Ribosome-binding factor A, here from a Marinimicrobia bacterium, is a protein that helps the small ribosomal subunit mature. The site in question combined one face of a helix, the neighbouring strands and several loops bearing hydrophobic side chains.

Target sequence: MFTNKPYKRNVRLSEQIKVILSDYFTKKGVFLNGNVVSLITITSIDLSQDLRHAKVFITSIDNYDQQNELVDHLNKSASSFKFFIGKKIRTKNIPKLKFYYDNLFFGNVKINK

Starting minibinder, 83 residues: SEEIYMARLVEELKALEEVEEKRRALERYRKYISPKYYEYGQRIIAIFERTGNSELFHEMLDKLLYYHRKKMKEKREKEKKNQ

This is the structural model for those sequences.
């Protein structure tokens, strides 16, 4: 009755994106430097207010030492992921994706971010 | 046999409340799982310690168990083909 419909729509869209991408990473994985990286977890998605941009924060427990290379690879494939999401969701307003490594440990991960 | 220990480990880690209880449980399983999965378990617990996020913790454990079962199935299929 008094809920914020824009907030609910933003939360729903980010959850849909999370589910779609998480399923892809788990089942297909991401090929990087001759190996398949499969244990990529999305820790959060930050949608812009206009829903045009999504920051996708990830961590990878099976690729801990190559996080910058993984993030670069995912960003090079970002438009392909956007297109894949668009096929799964009935909305035409799929945000542009930018992937970031979420440093959940102290270390050299996300030093420049 | 390792599949049984991995399933028991994941179940136990989900049920234990405290980080130190989870760490002690992982240590009890160390000799029954390959070093790679022990390291993955350590990383998942450390993430839980930092975030306090039980939902994320359970999600990461479920993915780890799925991944382990997939790898064991692939190993069995490869061995069967070589016979």

All structures and binding outcomes described here were predicted, and none was measured.

The binder began with two helices against the target. From helix 3, Tyr40, Arg43 and Ile44 gathered around target Ile61, while Ile47 and Arg50 met the target loop carrying Leu104 and Phe105. From helix 4, Glu59 formed a salt bridge with target Lys18, and Met60, Tyr66, Tyr67 and Lys70 made further contacts.

The first variant, A46L/I47V, was a predicted winner over the starting design. Binder Ala46 had made no steady contact, but the longer leucine reached target Phe105. Valine at position 47 kept the isoleucine's contact with that ring and added target Leu104. Fuller hydrophobic cover of the loop may explain the gain, although neither substitution was tested alone. This variant became the working design.

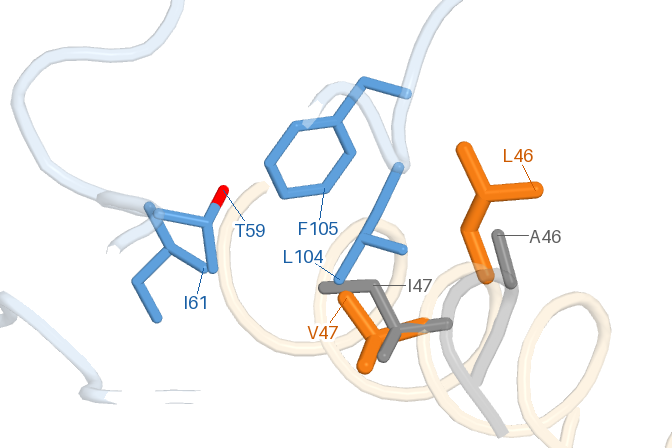
A46L/I47V beside target Leu104 and Phe105, with old side chains gray, new ones orange and target residues blue. The close-ups each come from a single predicted structure, whose polar contacts are dashed; the text counts only contacts that most of the models share.

After R43L, the binder was expected to hold the target about as tightly as the working design did. Leucine gave up the arginine's hydrogen bond to the backbone of target Ile61, but still lay against target Ile61, Tyr64 and Phe105 and also reached Ile111. Nonpolar packing apparently could stand in for the bond. The arginine was retained.

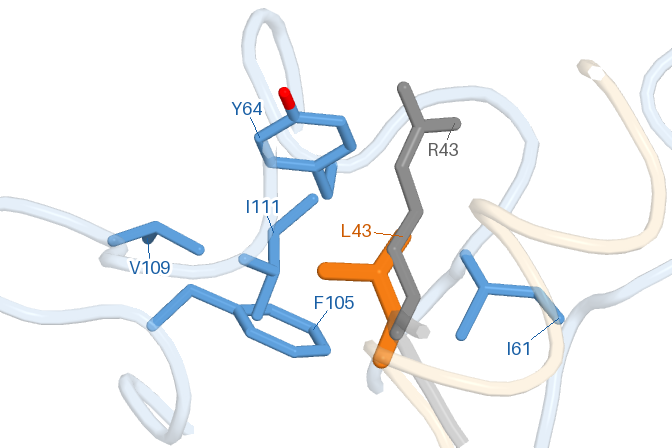
R43L among target Ile61, Tyr64, Phe105 and Ile111.

Under R50P, modelled binding was impaired. Binder Arg50 had donated a hydrogen bond to the backbone of target Leu104, whereas proline rested against target Phe105, Asn108 and Val109. Proline cannot donate such a bond and tends to strain a helix, and either effect could have outweighed the new contacts.

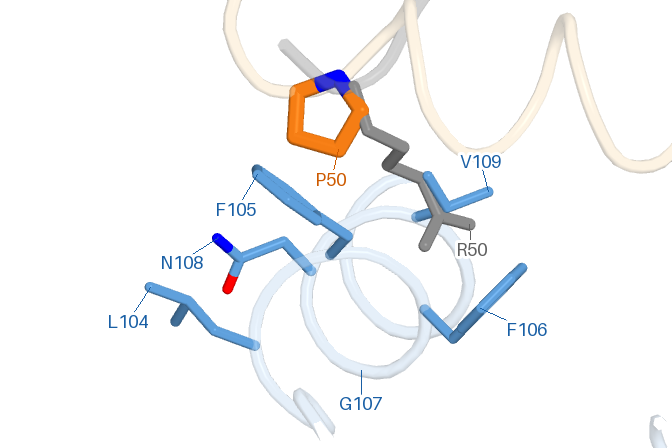
R50P beside the target stretch from Leu104 to Val109.

The E59L variant was predicted to bind worse. The salt bridge to target Lys18 disappeared, and leucine only grazed target Thr41. A new hydrogen bond from binder Lys63 to target Thr26 did not make up the difference, which suggested that an acidic side chain suited the surroundings of the target lysine better than a hydrocarbon.

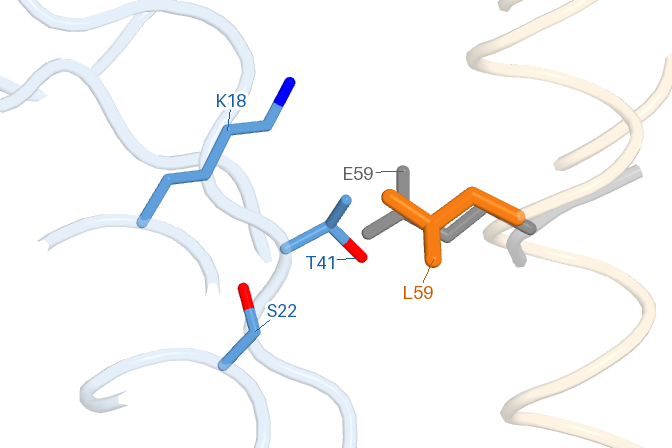
E59L with target Lys18, Ser22 and Thr41.

R50K/R69K came out of the computation a loser. Lysine at binder position 50 kept the positive charge but lost the hydrogen bond to the backbone of target Leu104, merely brushing the loop. Binder position 69 had no steady contact before or after. The contacts thus pointed to position 50, though the paired substitutions left this unproven.

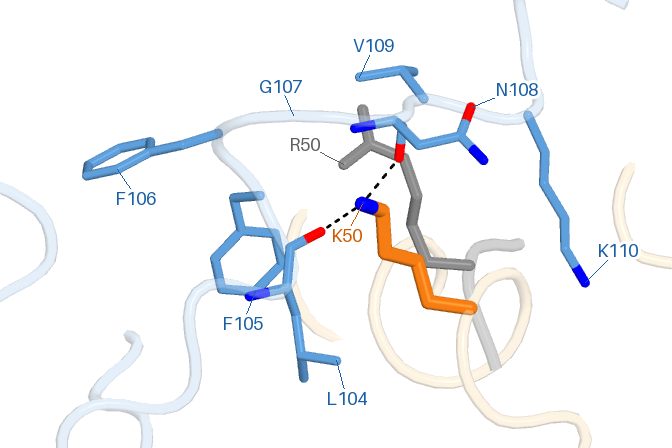
R50K beside the target stretch from Leu104 to Lys110.

With K63E/L64F, the predicted grip was about as tight as that of the working design. Binder Lys63 had only skimmed the target, while glutamate formed a hydrogen bond to target Thr41. At binder position 64, phenylalanine hardly reached target Leu39, like the leucine before it. Elsewhere, packing was gained at target Thr43 and lost at Ser38. Neither substitution was kept.

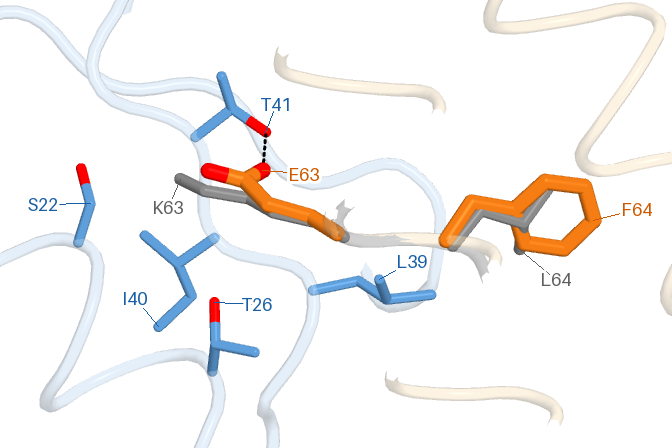
K63E/L64F near target Leu39, Ile40 and Thr41, with the old binder laid onto the new pose.

Computed binding was preserved under T51I/E59D. Isoleucine kept the threonine's contact with target Leu104 and added target Thr43, while the shorter aspartate lost the salt bridge to target Lys18. The added packing may have offset that loss, or a negative charge nearby may have sufficed. The working design stayed as it was.

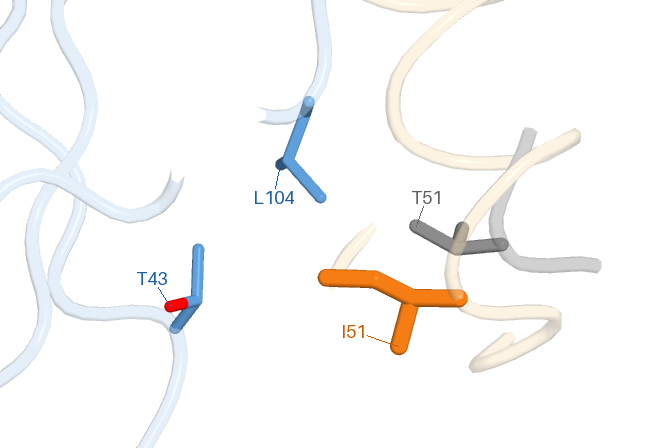
T51I with target Thr43 and Leu104.

The L46S/E59Q variant was expected to bind far worse. The small, polar serine lost the leucine's contact with target Phe105, and the uncharged glutamine made only glancing contact with target Lys18 and Ile42. A hydrophobic contact and an ion pair had gone together, one from each binding helix, so the cost could not be divided between them.

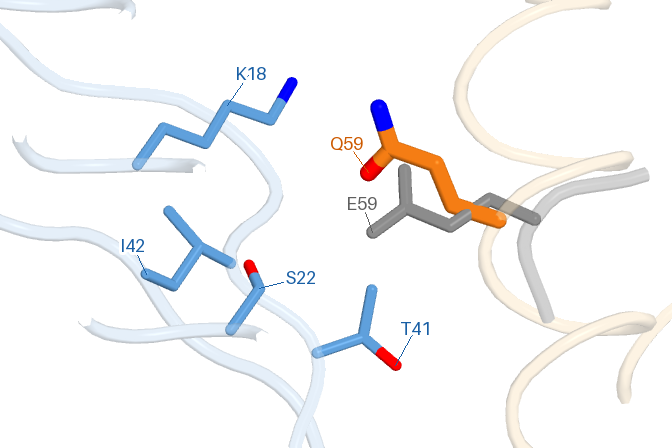
E59Q with target Lys18, Ser22, Thr41 and Ile42.

R43K/Y66F was neutral in the prediction. Lysine reproduced the arginine's hydrogen bond to the backbone of target Ile61 and its packing against target Ile61, Tyr64 and Phe105. Phenylalanine lay on target Thr26 as tyrosine had, suggesting that the hydroxyl mattered little. New contacts near the target's C-terminus brought no evident advantage, and the pair was not carried forward.

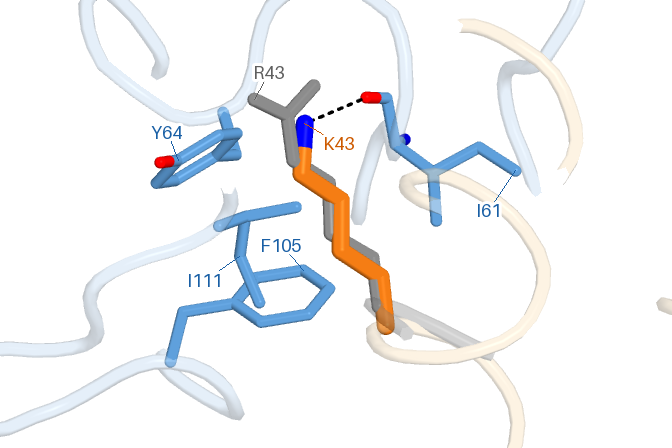
R43K among target Ile61, Tyr64, Phe105 and Ile111.

After R43A, the modelled hold was far looser than that of the working design. Alanine still touched target Ile61 and Phe105, and met Ile111, but both the backbone hydrogen bond and the contact with target Tyr64 were gone. Since leucine had managed without the bond, the likelier cause was the loss of a side chain large enough to fill this space.

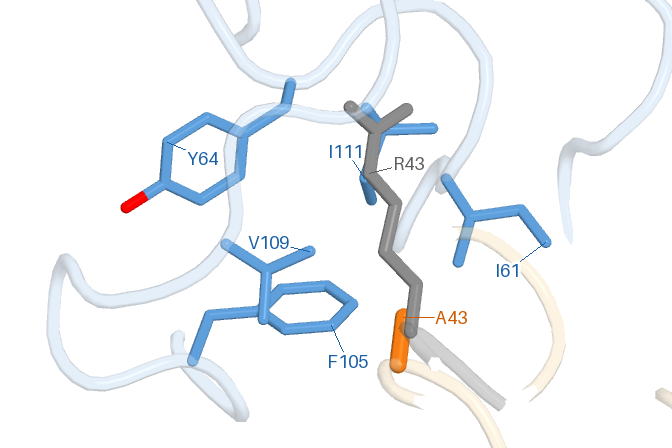
R43A among target Ile61, Tyr64, Phe105 and Ile111.

Predicted binding under Y40A/K63E was severely impaired. The binder could no longer be placed on the target with confidence, so no new contacts could be read. Its Tyr40 had spanned target Leu39, Ile61 and Asp62. Because K63E had been tolerated alongside L64F, removal of this broad aromatic surface was the more plausible cause.

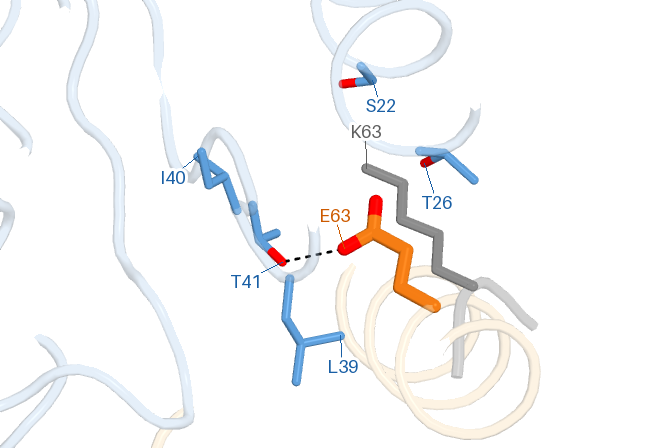
K63E with target Ser22, Thr26, Leu39, Ile40 and Thr41.

The L56F/L64A variant was computed to bind far worse, and it too yielded no reliable arrangement of the complex. Both binder leucines had been marginal contacts, Leu56 near target Thr41 to Thr43 and Leu64 near target Leu39, so the contacts did not explain the result. Crowding by the ring, or disturbed packing within the binder, remained possible.

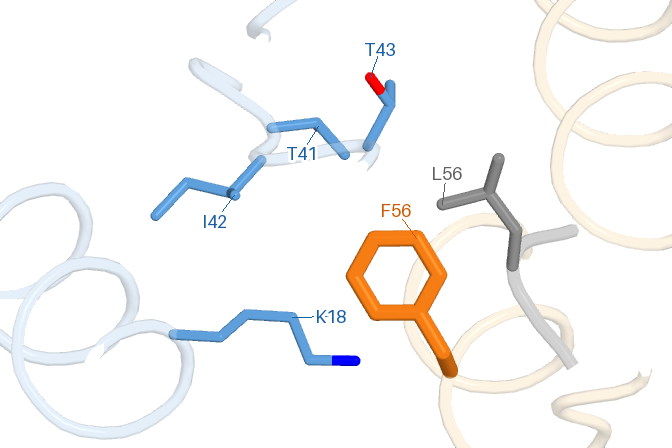
L56F with target Lys18, Thr41, Ile42 and Thr43.

K63Q emerged as a predicted winner. Where lysine had made only passing contact, glutamine settled against target Thr41 and formed hydrogen bonds to that residue and to the backbone of target Ile40. An amide can both donate and accept hydrogen bonds, which probably suited this strand better than either lysine or glutamate. K63Q joined A46L/I47V in the working design.

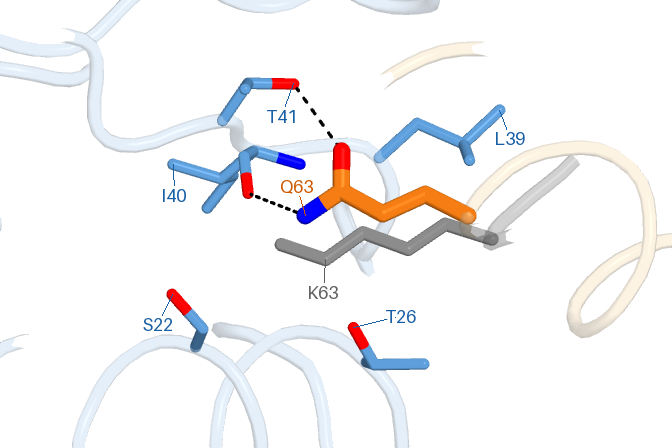
K63Q with target Ser22, Thr26, Leu39, Ile40 and Thr41.

After Q63L, the binder was expected to hold on more loosely than the new working design. Leucine found nonpolar contacts with target Thr26 and Leu39 but could not form the hydrogen bonds to target Ile40 and Thr41. At this position, matching polar groups appeared to be worth more than added hydrophobic surface.

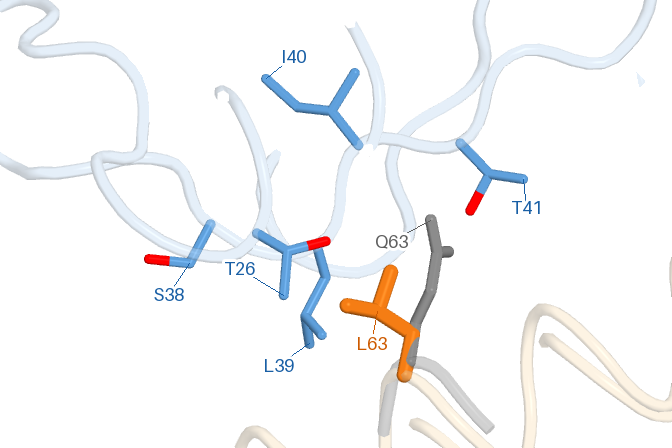
Q63L with target Thr26, Leu39, Ile40 and Thr41.

Under R50K/K78R, modelled binding was preserved. In the working design, binder Arg50 now lay against target Phe105 and bonded to its backbone, whereas lysine scarcely reached target Leu104. Binder position 78 made no steady contact either way, and binder Gln63 lost its bond to target Ile40. The contacts did not explain why these losses were tolerated, and the pair was not adopted.

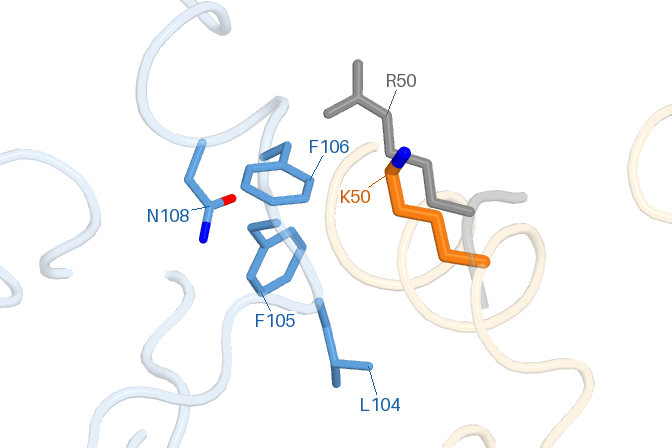
R50K with target Leu104, Phe105, Phe106 and Asn108.

The R50K/Q63K variant was predicted to bind far worse. Binder Lys63 bonded to target Ser22 in place of Ile40 and Thr41, while binder Lys50 leaned on target Leu104 with no backbone bond. R50K had now fared poorly twice with lysine at position 63 and been tolerated once with glutamine, hinting that a polar anchor on the strand cushioned the loss of one on the loop.

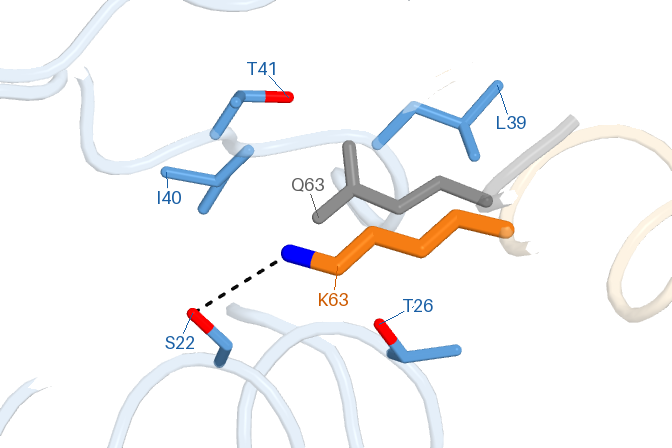
Q63K with target Ser22, Thr26, Leu39, Ile40 and Thr41.

E21D counted as neutral for computed binding. This position lay on binder helix 2, and neither acid made steady contact with the target. The bond from binder Gln63 to the backbone of target Ile40 dropped out again without evident cost, so that bond alone was unlikely to account for the value of glutamine. The substitution was not kept.

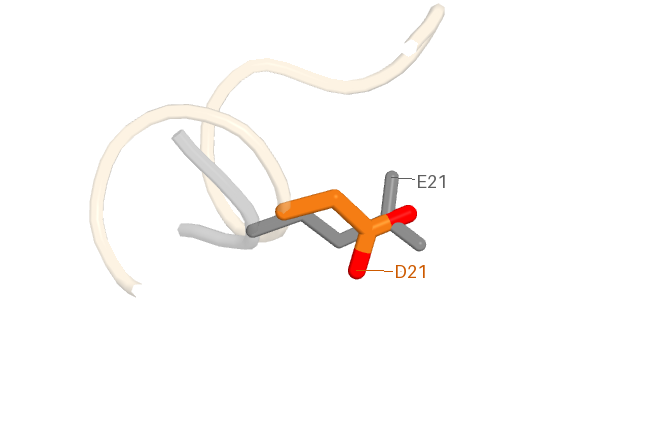
E21D, with no target residue close enough to be drawn.

The best design overall was therefore A46L/I47V/K63Q. It was predicted to bind far better than the starting design, and its interface was modelled with confidence.

Final sequence: SEEIYMARLVEELKALEEVEEKRRALERYRKYISPKYYEYGQRIILVFERTGNSELFHEMLDQLLYYHRKKMKEKREKEKKNQ

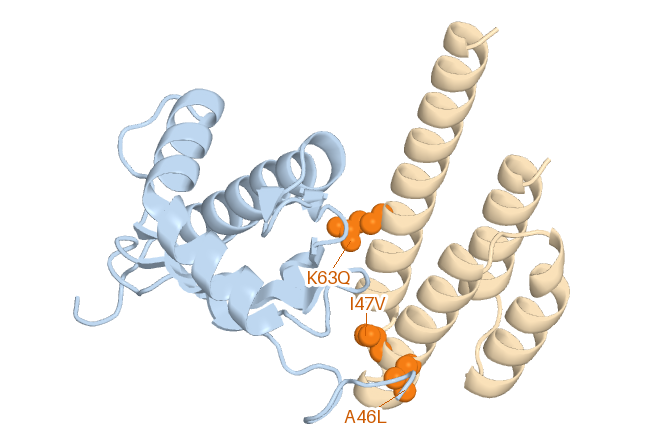
The final complex, with the target pale blue, the binder pale orange and the side chains that differ from the start as orange spheres.

On binder helix 3, the predictions favored substantial nonpolar cover of the target's loops: Tyr40 and Ile44 around target Ile61, and Leu46 with Val47 over target Leu104 and Phe105. Binder position 43 called for a side chain large enough to reach target Tyr64, with arginine, lysine and leucine all serving. Arginine was the safest choice at binder position 50, where it bonded to the loop's backbone.

On helix 4, the predicted preferences were more polar: glutamine at position 63 against target Ile40 and Thr41, and an acid at position 59 near target Lys18. Binder Leu56, Met60, Tyr66, Tyr67 and Lys70 completed the interface, though none was tested alone. The substitutions to avoid in the binder were alanine at 43, proline at 50 and leucine at 59 or 63. On the evidence of paired substitutions only, the predictions also argued against removing the ring at 40, combining L46S with E59Q, or disturbing the leucines at 56 and 64 together.